Mutating a minibinder against a bacterial fumarylacetoacetate hydrolase

The starting design is a helical minibinder of 63 residues that lays its first helix across loops and strands of the target, a bacterial fumarylacetoacetate hydrolase. Every structure and every effect on binding described here is computed rather than measured.

Target sequence: MQLIRFEKSGKIFNGKVDGDEIEVIEGDIFKGEIEPNNQFFHLAEVDILPPVQPSSMLALAKNYGSHLQGDAPPKQPEPFYKTLSSLTGHLDDIVIPRDSKKVDAESELVVVMGRLAKNVKLEEAFDYVLGYTCGNDVSARDWQKDDKSWWRAKSSDTFSPIGPFLTMGIDPENLDITGRINGNIVQSCNTSEMIWSIPKTIEFITKYVTLFPGDCIFTGTSGTAGQIRPGDLVEVEIEKVGLLKNRCV

Starting binder sequence: DYEYRFLRRQFYIYKEYGWKYRFYGFLDYRFGFDEEEAEEIYDLLLNNRFTEDIFERFRERRR

In silico complex, binder last:
């Protein structure tokens, strides 16, 4: 099942997607209330928003073996924040800061939390997940290296695209991820390659912070990321989840 | 067209967080609109009166 948030004629709707058609839904999706109201739009007729409105966003550093370059795996998940001011959605611009020397796209599966989560047990972790979306963990590598914290490196305005849909009712543990720049594949991996699983990541994070419905976890990227520049089109495609597109300016 | 639609999507994202002044920041860094222009644009968006034709008029002022 794929859910969408969209704007039409000044109003924000929730919808259920089937091909190019959206049926408007009512109710609280975090309570499992998905109530079709018999109103329909075509995807081309609407402005697609981020599929959820998170209160926080976290991402994992070095969560794929192809990214380790011979180093030992991290002994535990290594989360960092992407701040809410960096949030953007499908078809939105990624604004490349002109004073950064190297901005990369990072194709990532995003976990969307469905419930208030604190001290979550490993074996119960998936009960706290509502679904998944595509994400791009946009990263300014020169600032990541030079600054004491990754504040502007990871959280500059527009550096956290997510979308287009919230995909529910899938197994996230064996999905192909493909990253493209101008149609050319620059990243290709599978979520089975994660070092720290989604359940372990949720268990670890929720020991220290409370996660809320709609909060996002970017689960890591593989290999060498591709540099993006003004004029580029970047795509994050995840099997069964969707295709996120953003123009760079 | 893409820029106008991007502006509208950002307005709804920021509005849902109560981020009026961050939206002004977006209008500045993406389009170069000053605070007086941003206040006018914001009021028009709140009233669903910020059309693509009006957007282009604001862009022509900045050129």
């Amino acid at each position: 099942m794929q859910l969408i948030r969209f704007e039409k004629s000044g109003k924000i709707f929730n919808g259920k997607v089937d091909g190019d058609e959206i049926e408007v839904i009512e109710g609280d999706i975090f309570k499992g209330e998905i109530e079709p109201n018999n109103q329909f739009f075509h995807l081309a007729e609407v402005d697609i928003l981020p599929p959820v409105q998170p209160s926080s966003m976290l991402a994992l550093a070095k969560n794929y073996g192809s990214h380790l370059q011979g180093d030992a795996p991290p002994k535990q998940p290594e989360p960092f924040y992407k701040t809410l001011s960096s949030l953007t959605g499908h078809l939105d611009d990624i604004v490349i800061p002109r004073d950064s020397k190297k901005v990369d796209a990072e194709s990532e599966l995003v976990v969307v939390m469905g419930r208030l989560a604190k001290n979550v047990k490993l074996e119960e972790a998936f009960d706290y997940v509502l679904g998944y979306t595509c994400g791009n963990d946009v990263s300014a590598r020169d600032w990541q290296k030079d600054d004491k914290s990754w504040w502007r490196a990871k959280s500059s305005d527009t550096f956290s695209p997510i979308g287009p849909f919230l995909t529910m009712g899938i197994d996230p543990e064996n999905l192909d991820i493909t990253g493209r720049i101008n149609g050319n594949i620059v990243q290709s991996c599978n979520t089975s390659e994660m070092i720290w699983s989604i359940p372990k990541t949720i268990e670890f994070i929720t020991k220290y912070v409370t996660l809320f419905p709609g909060d996002c976890i970017f689960t890591g990227t593989s290999g060498t990321a591709g540099q993006i520049r003004p004029g580029d089109l970047v795509e994050v495609e995840i099997e069964k989840v969707g295709l996120l597109k953003n123009r760079c300016v | 067209d893409y820029e106008y639609r991007f502006l509208r999507r950002q307005f709804y994202i920021y509005k849902e967080y109560g981020w009026k002044y961050r939206f002004y920041g977006f209008l500045d860094y993406r389009f170069g609109f000053d605070e007086e222009e941003a206040e006018e644009i914001y009021d028009l968006l709140l009233n669903n009166r910020f059309t693509e034709d009006i957007f282009e008029r604001f862009r022509e002022r900045r050129r």

Early in helix 1, the binder's arginines form salt bridges with acidic target residues: Arg5 with Asp47, Arg8 with Glu7, and Arg9 with Asp47 and Asp92. Farther along, the contacts become more hydrophobic. Binder Tyr12 lies against target Ile12 and Leu49, binder Ile13 against target Pro50, and binder Tyr17 against target Gln53 and Leu87. The binder's Trp19, in the following loop, and its Tyr29 and Arg30, in helix 2, widen the interface. Each variant is compared with the parent sequence, meaning the best design up to that point.

Indicate whether F6N raises, lowers, or preserves predicted binding to the target.

Result: It raises predicted binding. Binder Phe6, in helix 1, rests against the target's Asp92 and Asp93. Asn6 keeps those contacts and adds a hydrogen bond to the backbone of Asp93, although binder Arg5 loses its packing against target Asp47. A small polar amide probably suits this acidic loop better than a hydrophobic ring does. F6N joins the parent sequence.

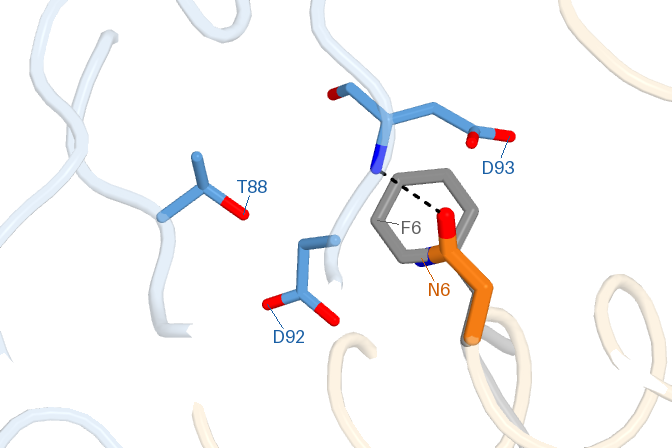
F6N, with the old side chain in gray, the new one in orange, and target Thr88, Asp92 and Asp93 in blue. Dashes in these pictures mark polar contacts in a single prediction; the discussion ignores those that don't recur across predictions.

Does E37D compromise predicted binding relative to the parent sequence?

Result: No, it is predicted to roughly match it. Binder position 37 is in helix 3, and neither glutamate nor aspartate makes a lasting contact with the target from there. The mutation shortens the side chain while keeping its charge, which plausibly explains why so little changes. It is not kept.

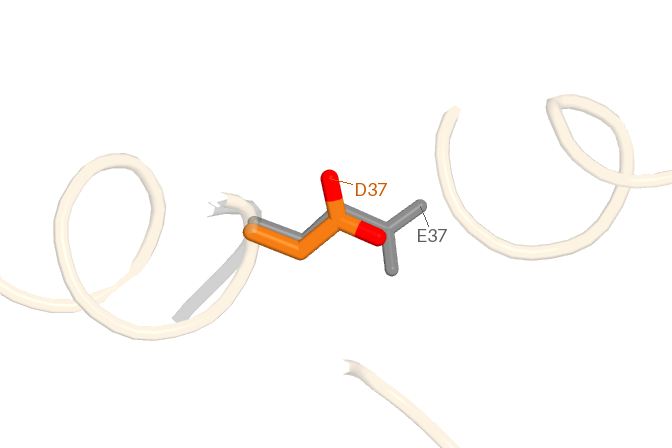
E37D, with no target residue near enough to be drawn.

Is the Y2R+N6R+Y12R+Y29R variant predicted to be better, worse, or the same as the parent sequence for binding the target?

Result: Far worse, by prediction. In the parent, binder Tyr2 touches target Leu91 and Arg247, and binder Asn6 sits on target Asp92 and Asp93. Binder Tyr12 covers target Glu7, Gly10, Ile12 and Leu49, while binder Tyr29 meets target Asp157. The variant cannot be placed reliably on the target, so there are no new contacts to compare. Losing several rings and crowding positive charge together may outweigh any attraction to the target's acids, but no single mutation can be blamed. The parent stands.

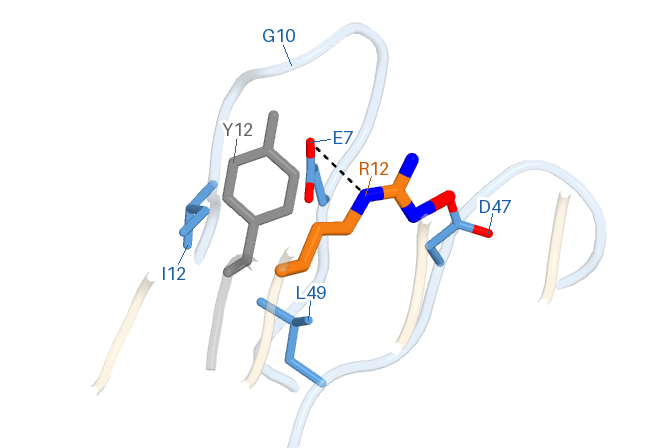
Y12R beside target Glu7, Gly10, Ile12, Asp47 and Leu49.

Indicate whether E16A raises, lowers, or preserves modelled binding.

Result: It roughly preserves modelled binding. Binder Glu16, in helix 1, forms a salt bridge with the target's Arg5 and touches the target's Ile12 and Gln53. Ala16 gives up Arg5 and Ile12 but stays against Gln53, still hydrogen bonding to it through the binder's backbone. The salt bridge seems to add little, as is common when water competes for the charges. The parent keeps Glu16.

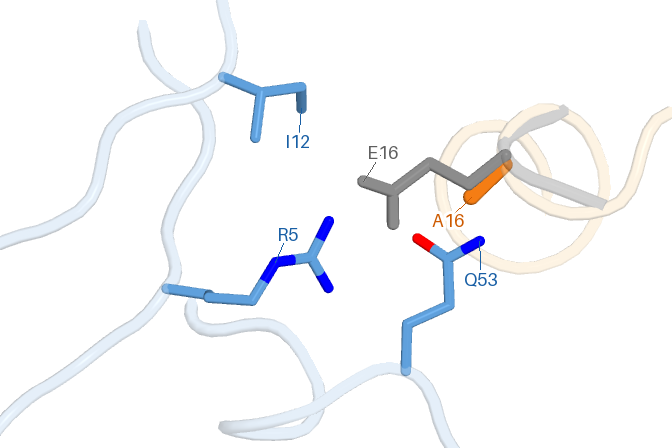
E16A beside target Arg5, Ile12 and Gln53.

Is Y17H expected to compromise binding relative to the parent sequence?

Result: Yes, expected binding falls sharply. Binder Tyr17, late in helix 1, nestles against target Gln53 and Leu87 and hydrogen bonds to the backbone of target Pro54. His17 only grazes Pro54 and Leu87. Its smaller, more polar ring probably cannot fill the space or reach as far as the tyrosine hydroxyl. New hydrogen bonds from binder Asn6 and Gln10 to target Asp93 and Asp92, respectively, do not compensate. Tyr17 stays.

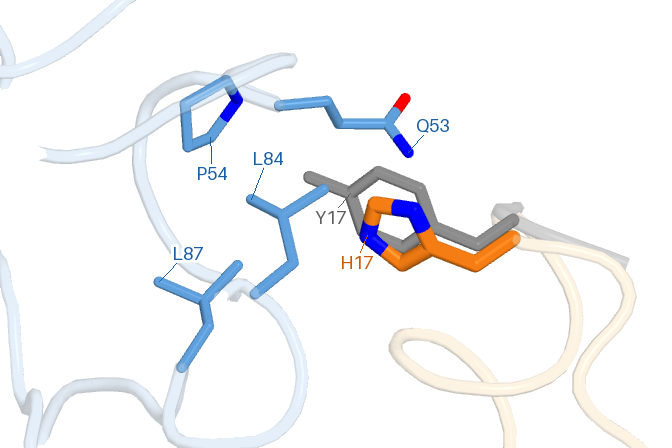
Y17H among target Gln53, Pro54, Leu84 and Leu87.

Is the Y12N variant better, worse, or the same as the parent sequence in predicted binding?

Result: It is predicted to be worse. In the middle of the binder's helix 1, Asn12 still reaches target Glu7, Ile12 and Leu49, but it loses the tyrosine's contact with target Gly10. A short amide likely covers this largely nonpolar patch less well than a broad ring. The mutation is set aside.

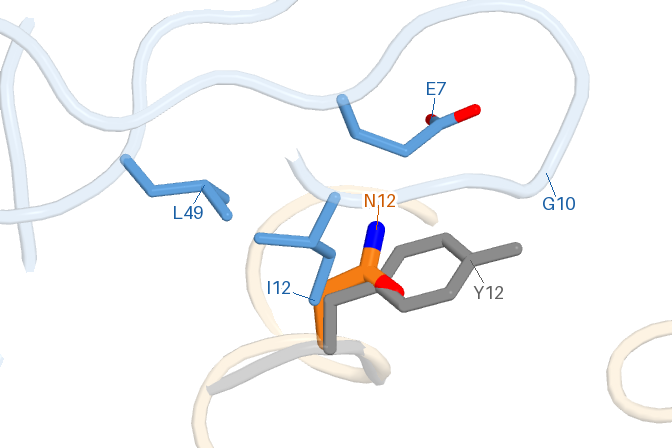
Y12N facing target Glu7, Gly10, Ile12 and Leu49.

Indicate whether R30K raises, lowers, or preserves computed binding.

Result: It lowers computed binding. Binder Arg30, in helix 2, forms a salt bridge with target Asp93 and leans on target Val249. Lys30 keeps the bridge but loses Val249 and brings its charge close to the target's positive Arg247. Elsewhere, binder Glu3 comes near the like charge of target Asp93, and target Asp92 loses packing from binder Asn6 while gaining a hydrogen bond from binder Gln10. Arginine's reach and flat end group appear to matter beyond its charge. Arg30 stays.

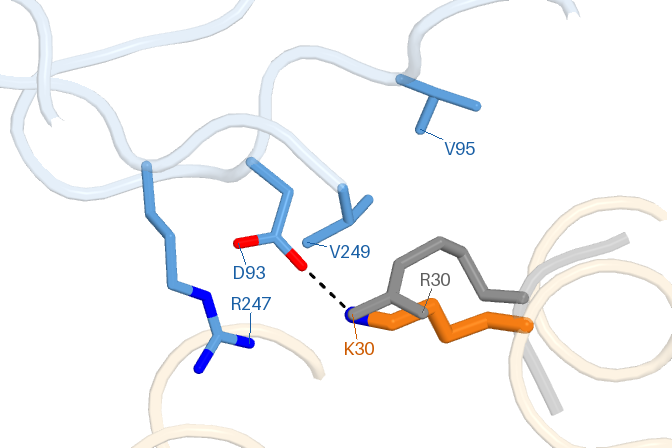
R30K near target Asp93, Val95, Arg247 and Val249.

Does Y2H+Y12F+R22P+D34S compromise predicted binding relative to the parent sequence?

Result: No, it is a predicted improvement. In helix 1, binder His2 stays against target Arg247 and trades the tyrosine's hydrogen bond to the backbone of target Leu91 for packing and a hydrogen bond with target Asp93. Binder Phe12 covers the same patch as Tyr12, suggesting that the hydroxyl is dispensable. Binder Pro22, in helix 2, gives up the arginine's contact with target Ser85, and binder loop position 34 has no persistent target contact before or after.

Other binder residues also gain contacts: Gln10 hydrogen bonds to the backbone of target Leu87, Ile13 meets that same leucine, and Tyr17 reaches target Leu84. Helix 1 may be seated more snugly, but the credit belongs to the group. All four mutations enter the parent sequence.

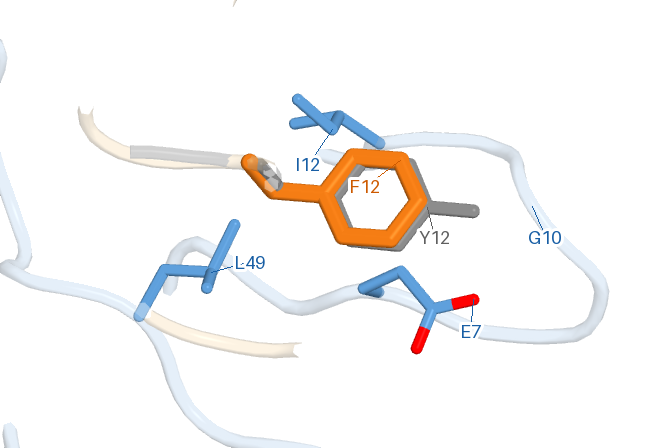
Y12F facing target Glu7, Gly10, Ile12 and Leu49.

Is E16A, made in this new parent sequence, predicted to be better, worse, or the same for binding?

Result: About the same, by prediction. Binder Ala16 again loses the salt bridge to target Arg5 and the contact with target Ile12, while holding on to target Gln53. A matching outcome in two backgrounds strengthens the inference that the glutamate side chain is optional. The parent is unchanged.

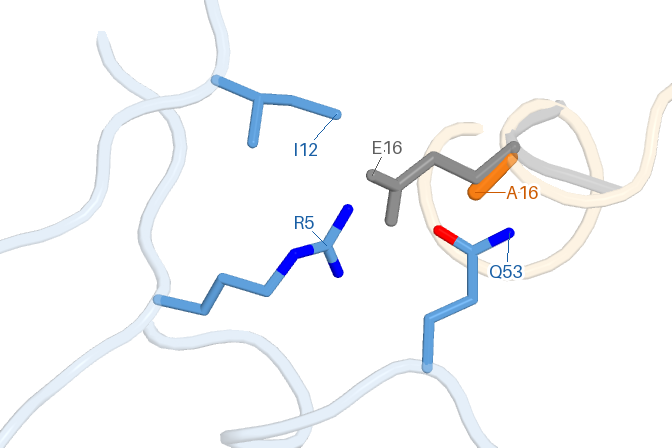
E16A with target Arg5, Ile12 and Gln53.

Indicate whether H2K+F12H+Y14Q+Y17I raises, lowers, or preserves predicted binding.

Result: It greatly lowers predicted binding. Every mutation here removes a ring from the binder's helix 1. In the parent, His2 engages target Asp93 and Arg247, Phe12 covers the patch around target Ile12, Tyr14 touches target Ser85 and hydrogen bonds to its backbone, and Tyr17 spans target Gln53, Pro54, Leu84 and Leu87. No dependable bound arrangement emerges for the variant. Earlier single mutations make binder positions 12 and 17 reasonable suspects, though the effects cannot be separated. None of these mutations is kept.

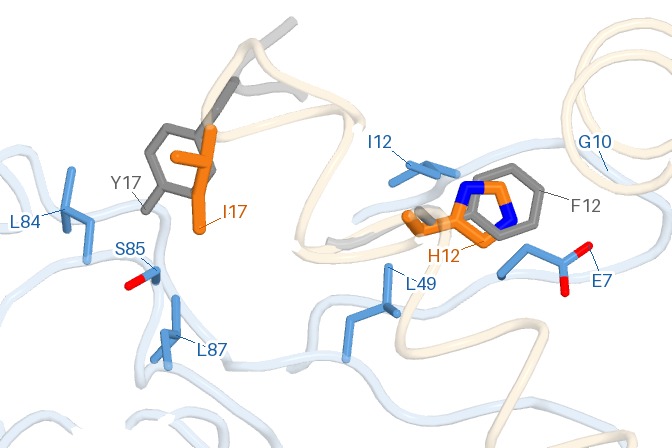
F12H+Y17I with target Glu7, Gly10, Ile12, Leu49, Leu84, Ser85 and Leu87.

Does E37D compromise modelled binding relative to the current parent sequence?

Result: No, modelled binding is about level. As before, neither acid at this helix 3 position of the binder stays in touch with the target, so there is apparently little to gain or lose. Glu37 remains.

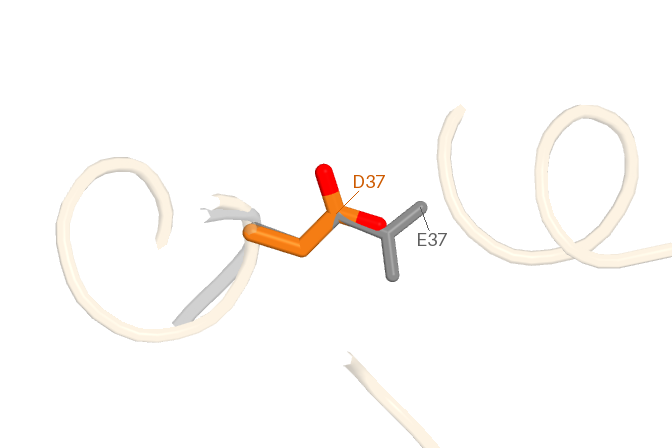
E37D on the binder, with no target residue close enough to show.

Is the F12K variant expected to be better, worse, or the same as the parent sequence for binding?

Result: It is expected to be worse. Binder Lys12 touches target Glu7, Gly10, Ile12 and Leu49, just as Phe12 does, and adds a hydrogen bond to the Gly10 backbone. Binder Arg8 also gains a salt bridge with target Asp47. The contacts alone therefore do not explain the decline. One possibility is that a flexible, charged chain covers nonpolar surface less well than a rigid ring. Phe12 stays.

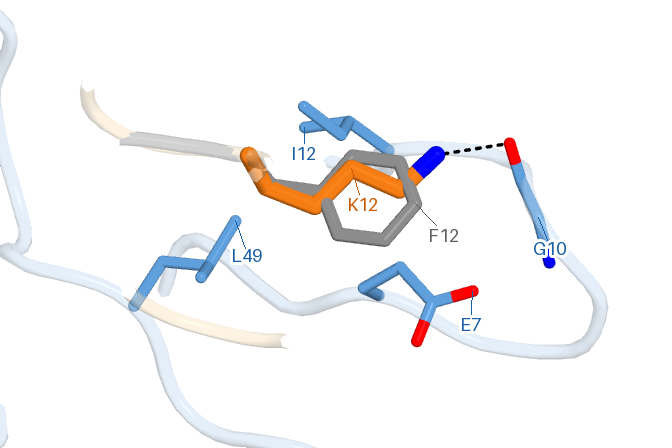
F12K facing target Glu7, Gly10, Ile12 and Leu49.

Indicate whether I54D raises, lowers, or preserves computed binding.

Result: It more or less preserves computed binding. Replacing a hydrophobic side chain with an acid is a drastic chemical change, but binder position 54, in helix 4, has no regular contact with the target in either form. That probably accounts for the tolerance, which says little about the binder's own stability. The mutation is not carried forward.

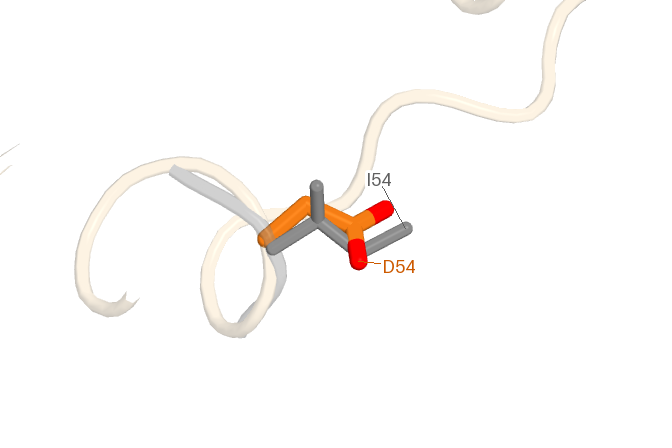
I54D, with no target residue within drawing distance.

Does Y29V compromise predicted binding relative to the parent sequence?

Result: No, the prediction is a close match. Binder Tyr29, in helix 2, lies against target Val95 and Asp157, whereas the shorter Val29 reaches only Val95. Neighbouring binder Arg30 gains packing against target Asp93 and Val95, which may offset the loss. A ring seems unnecessary here, but the parent retains Tyr29.

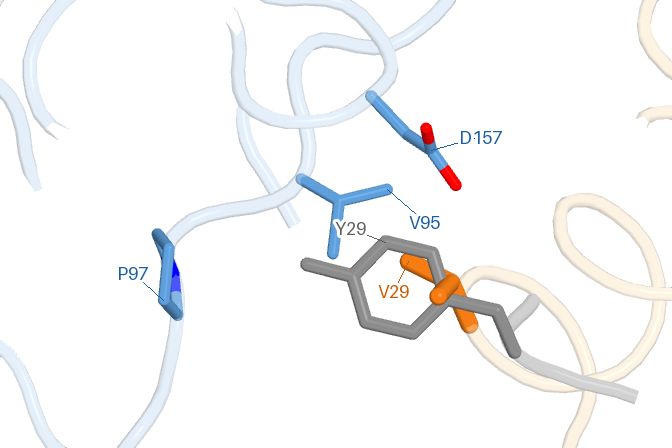
Y29V near target Val95, Pro97 and Asp157.

Is the Q10R+F12Y+I13R+P22R variant better, worse, or the same as the parent sequence in modelled binding?

Result: Modelled binding is far worse. Binder Gln10, in helix 1, hydrogen bonds to target Thr88 and the backbone of target Leu87, while Arg10 merely brushes target Thr158. Binder Arg13 takes over those hydrogen bonds, keeps the isoleucine's contacts with target Pro50, Leu87 and Thr88, and adds a salt bridge to target Asp92. Binder Tyr12 covers the usual patch, and binder Arg22 hardly reaches target Ser85.

Elsewhere, binder Asn6 lets go of target Asp92 and binder Tyr14 loses its hydrogen bond to target Ser85, although binder Arg8 and Asn48 gain contacts with target Asp47 and Gly10, respectively. Bulky arginines may disturb the seating of helix 1, but no mutation is isolated as the cause. The parent stands.

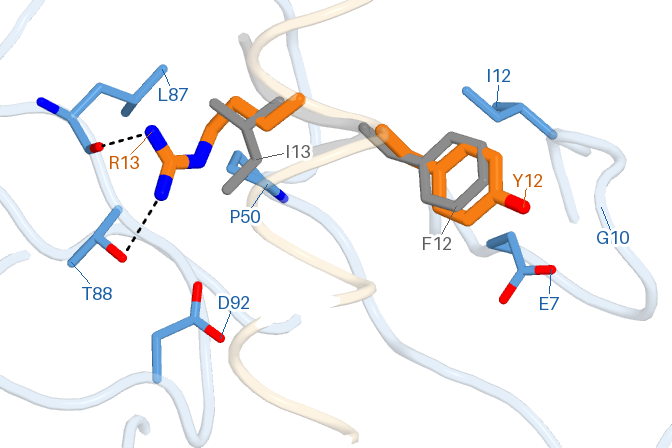
F12Y+I13R with target Glu7, Gly10, Ile12, Pro50, Leu87, Thr88 and Asp92.

Indicate whether F12N raises, lowers, or preserves predicted binding.

Result: It lowers predicted binding. Binder Asn12 keeps target Glu7, Ile12 and Leu49 but loses Gly10, as it does when replacing tyrosine. Because lysine retains Gly10 and also fares worse, the missing aromatic surface is a likelier common cause than that particular contact. Phe12 stays.

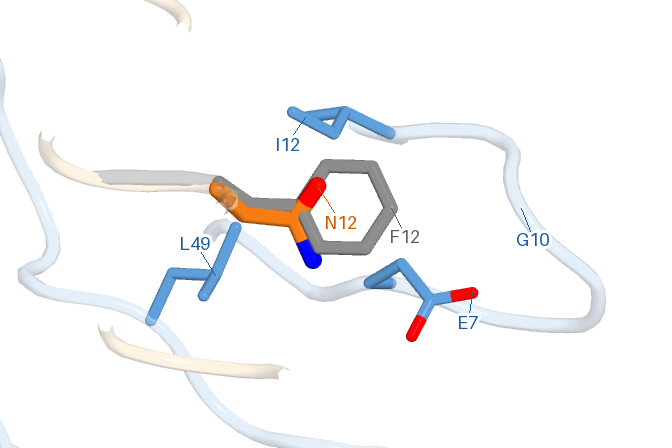
F12N facing target Glu7, Gly10, Ile12 and Leu49.

Is R9E expected to compromise binding relative to the parent sequence?

Result: Yes, the expected loss is severe. Binder Arg9, in helix 1, forms salt bridges with target Asp47 and Asp92, lies along target Leu49 and Leu91, and hydrogen bonds to the Leu91 backbone. With Glu9, the binder's placement is too uncertain to assign contacts. The likely reason is that a shorter, negative side chain between the aspartates turns attraction into repulsion. Arg9 stays.

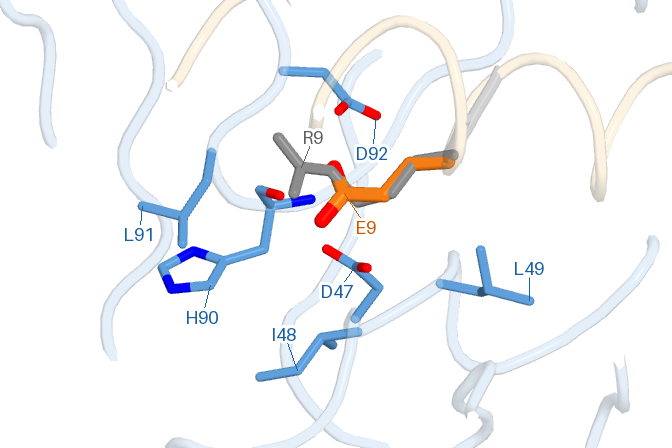
R9E, overlaid on the parent's pose, with target Asp47, Leu49, Leu91 and Asp92.

Is the W19M variant predicted to be better, worse, or the same as the parent sequence for binding?

Result: Better, by prediction. Binder Trp19, in the loop after helix 1, touches target Leu84 and Ser85. Met19 touches only Leu84, while binder Arg30 gains packing against target Asp93. These contacts do not clearly explain the gain, though a slender, flexible hydrophobic chain may fit beside the leucine more easily than a bulky indole. W19M joins the parent sequence.

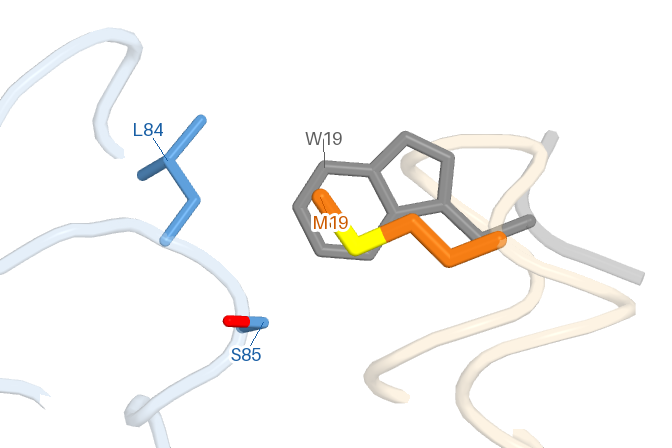
W19M beside target Leu84 and Ser85.

The best design overall carries Y2H+F6N+Y12F+W19M+R22P+D34S. It is predicted to bind far better than the starting design, and its interface is modelled with confidence.

Final binder sequence: DHEYRNLRRQFFIYKEYGMKYPFYGFLDYRFGFSEEEAEEIYDLLLNNRFTEDIFERFRERRR

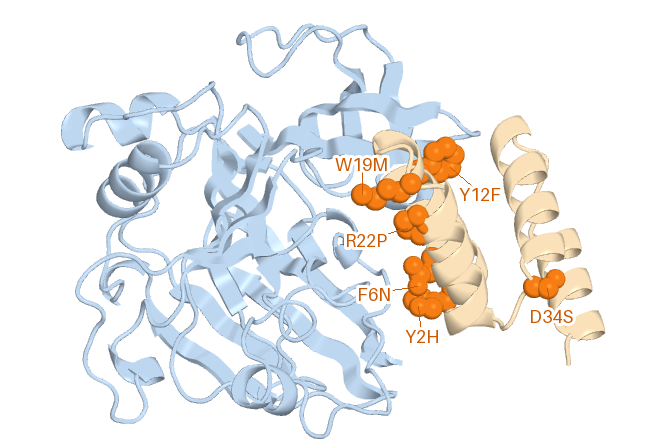
The whole final complex, with the target in pale blue, the binder in pale orange, and side chains that differ from the start as orange spheres.

The predictions favor an interface carried by the binder's helix 1. They call for arginine at position 9 between target Asp47 and Asp92, phenylalanine or tyrosine at 12 over target Ile12 and Leu49, and tyrosine at 17 reaching the backbone of target Pro54. At the target's Asp92 and Asp93 loop, they prefer asparagine to phenylalanine at binder position 6, and arginine to lysine at binder position 30. Beside target Leu84, they prefer methionine to tryptophan at binder position 19. The binder's His2, Gln10, Ile13 and Tyr14 supply further hydrogen bonds and packing, though none is tested alone, while its positions 16, 29, 37 and 54 tolerate the substitutions tried.

On the binder, the predictions argue against reversing the charge at 9, placing asparagine or lysine at 12, shrinking Tyr17 to histidine, or replacing several interface residues with arginine at once, even near acidic parts of the target.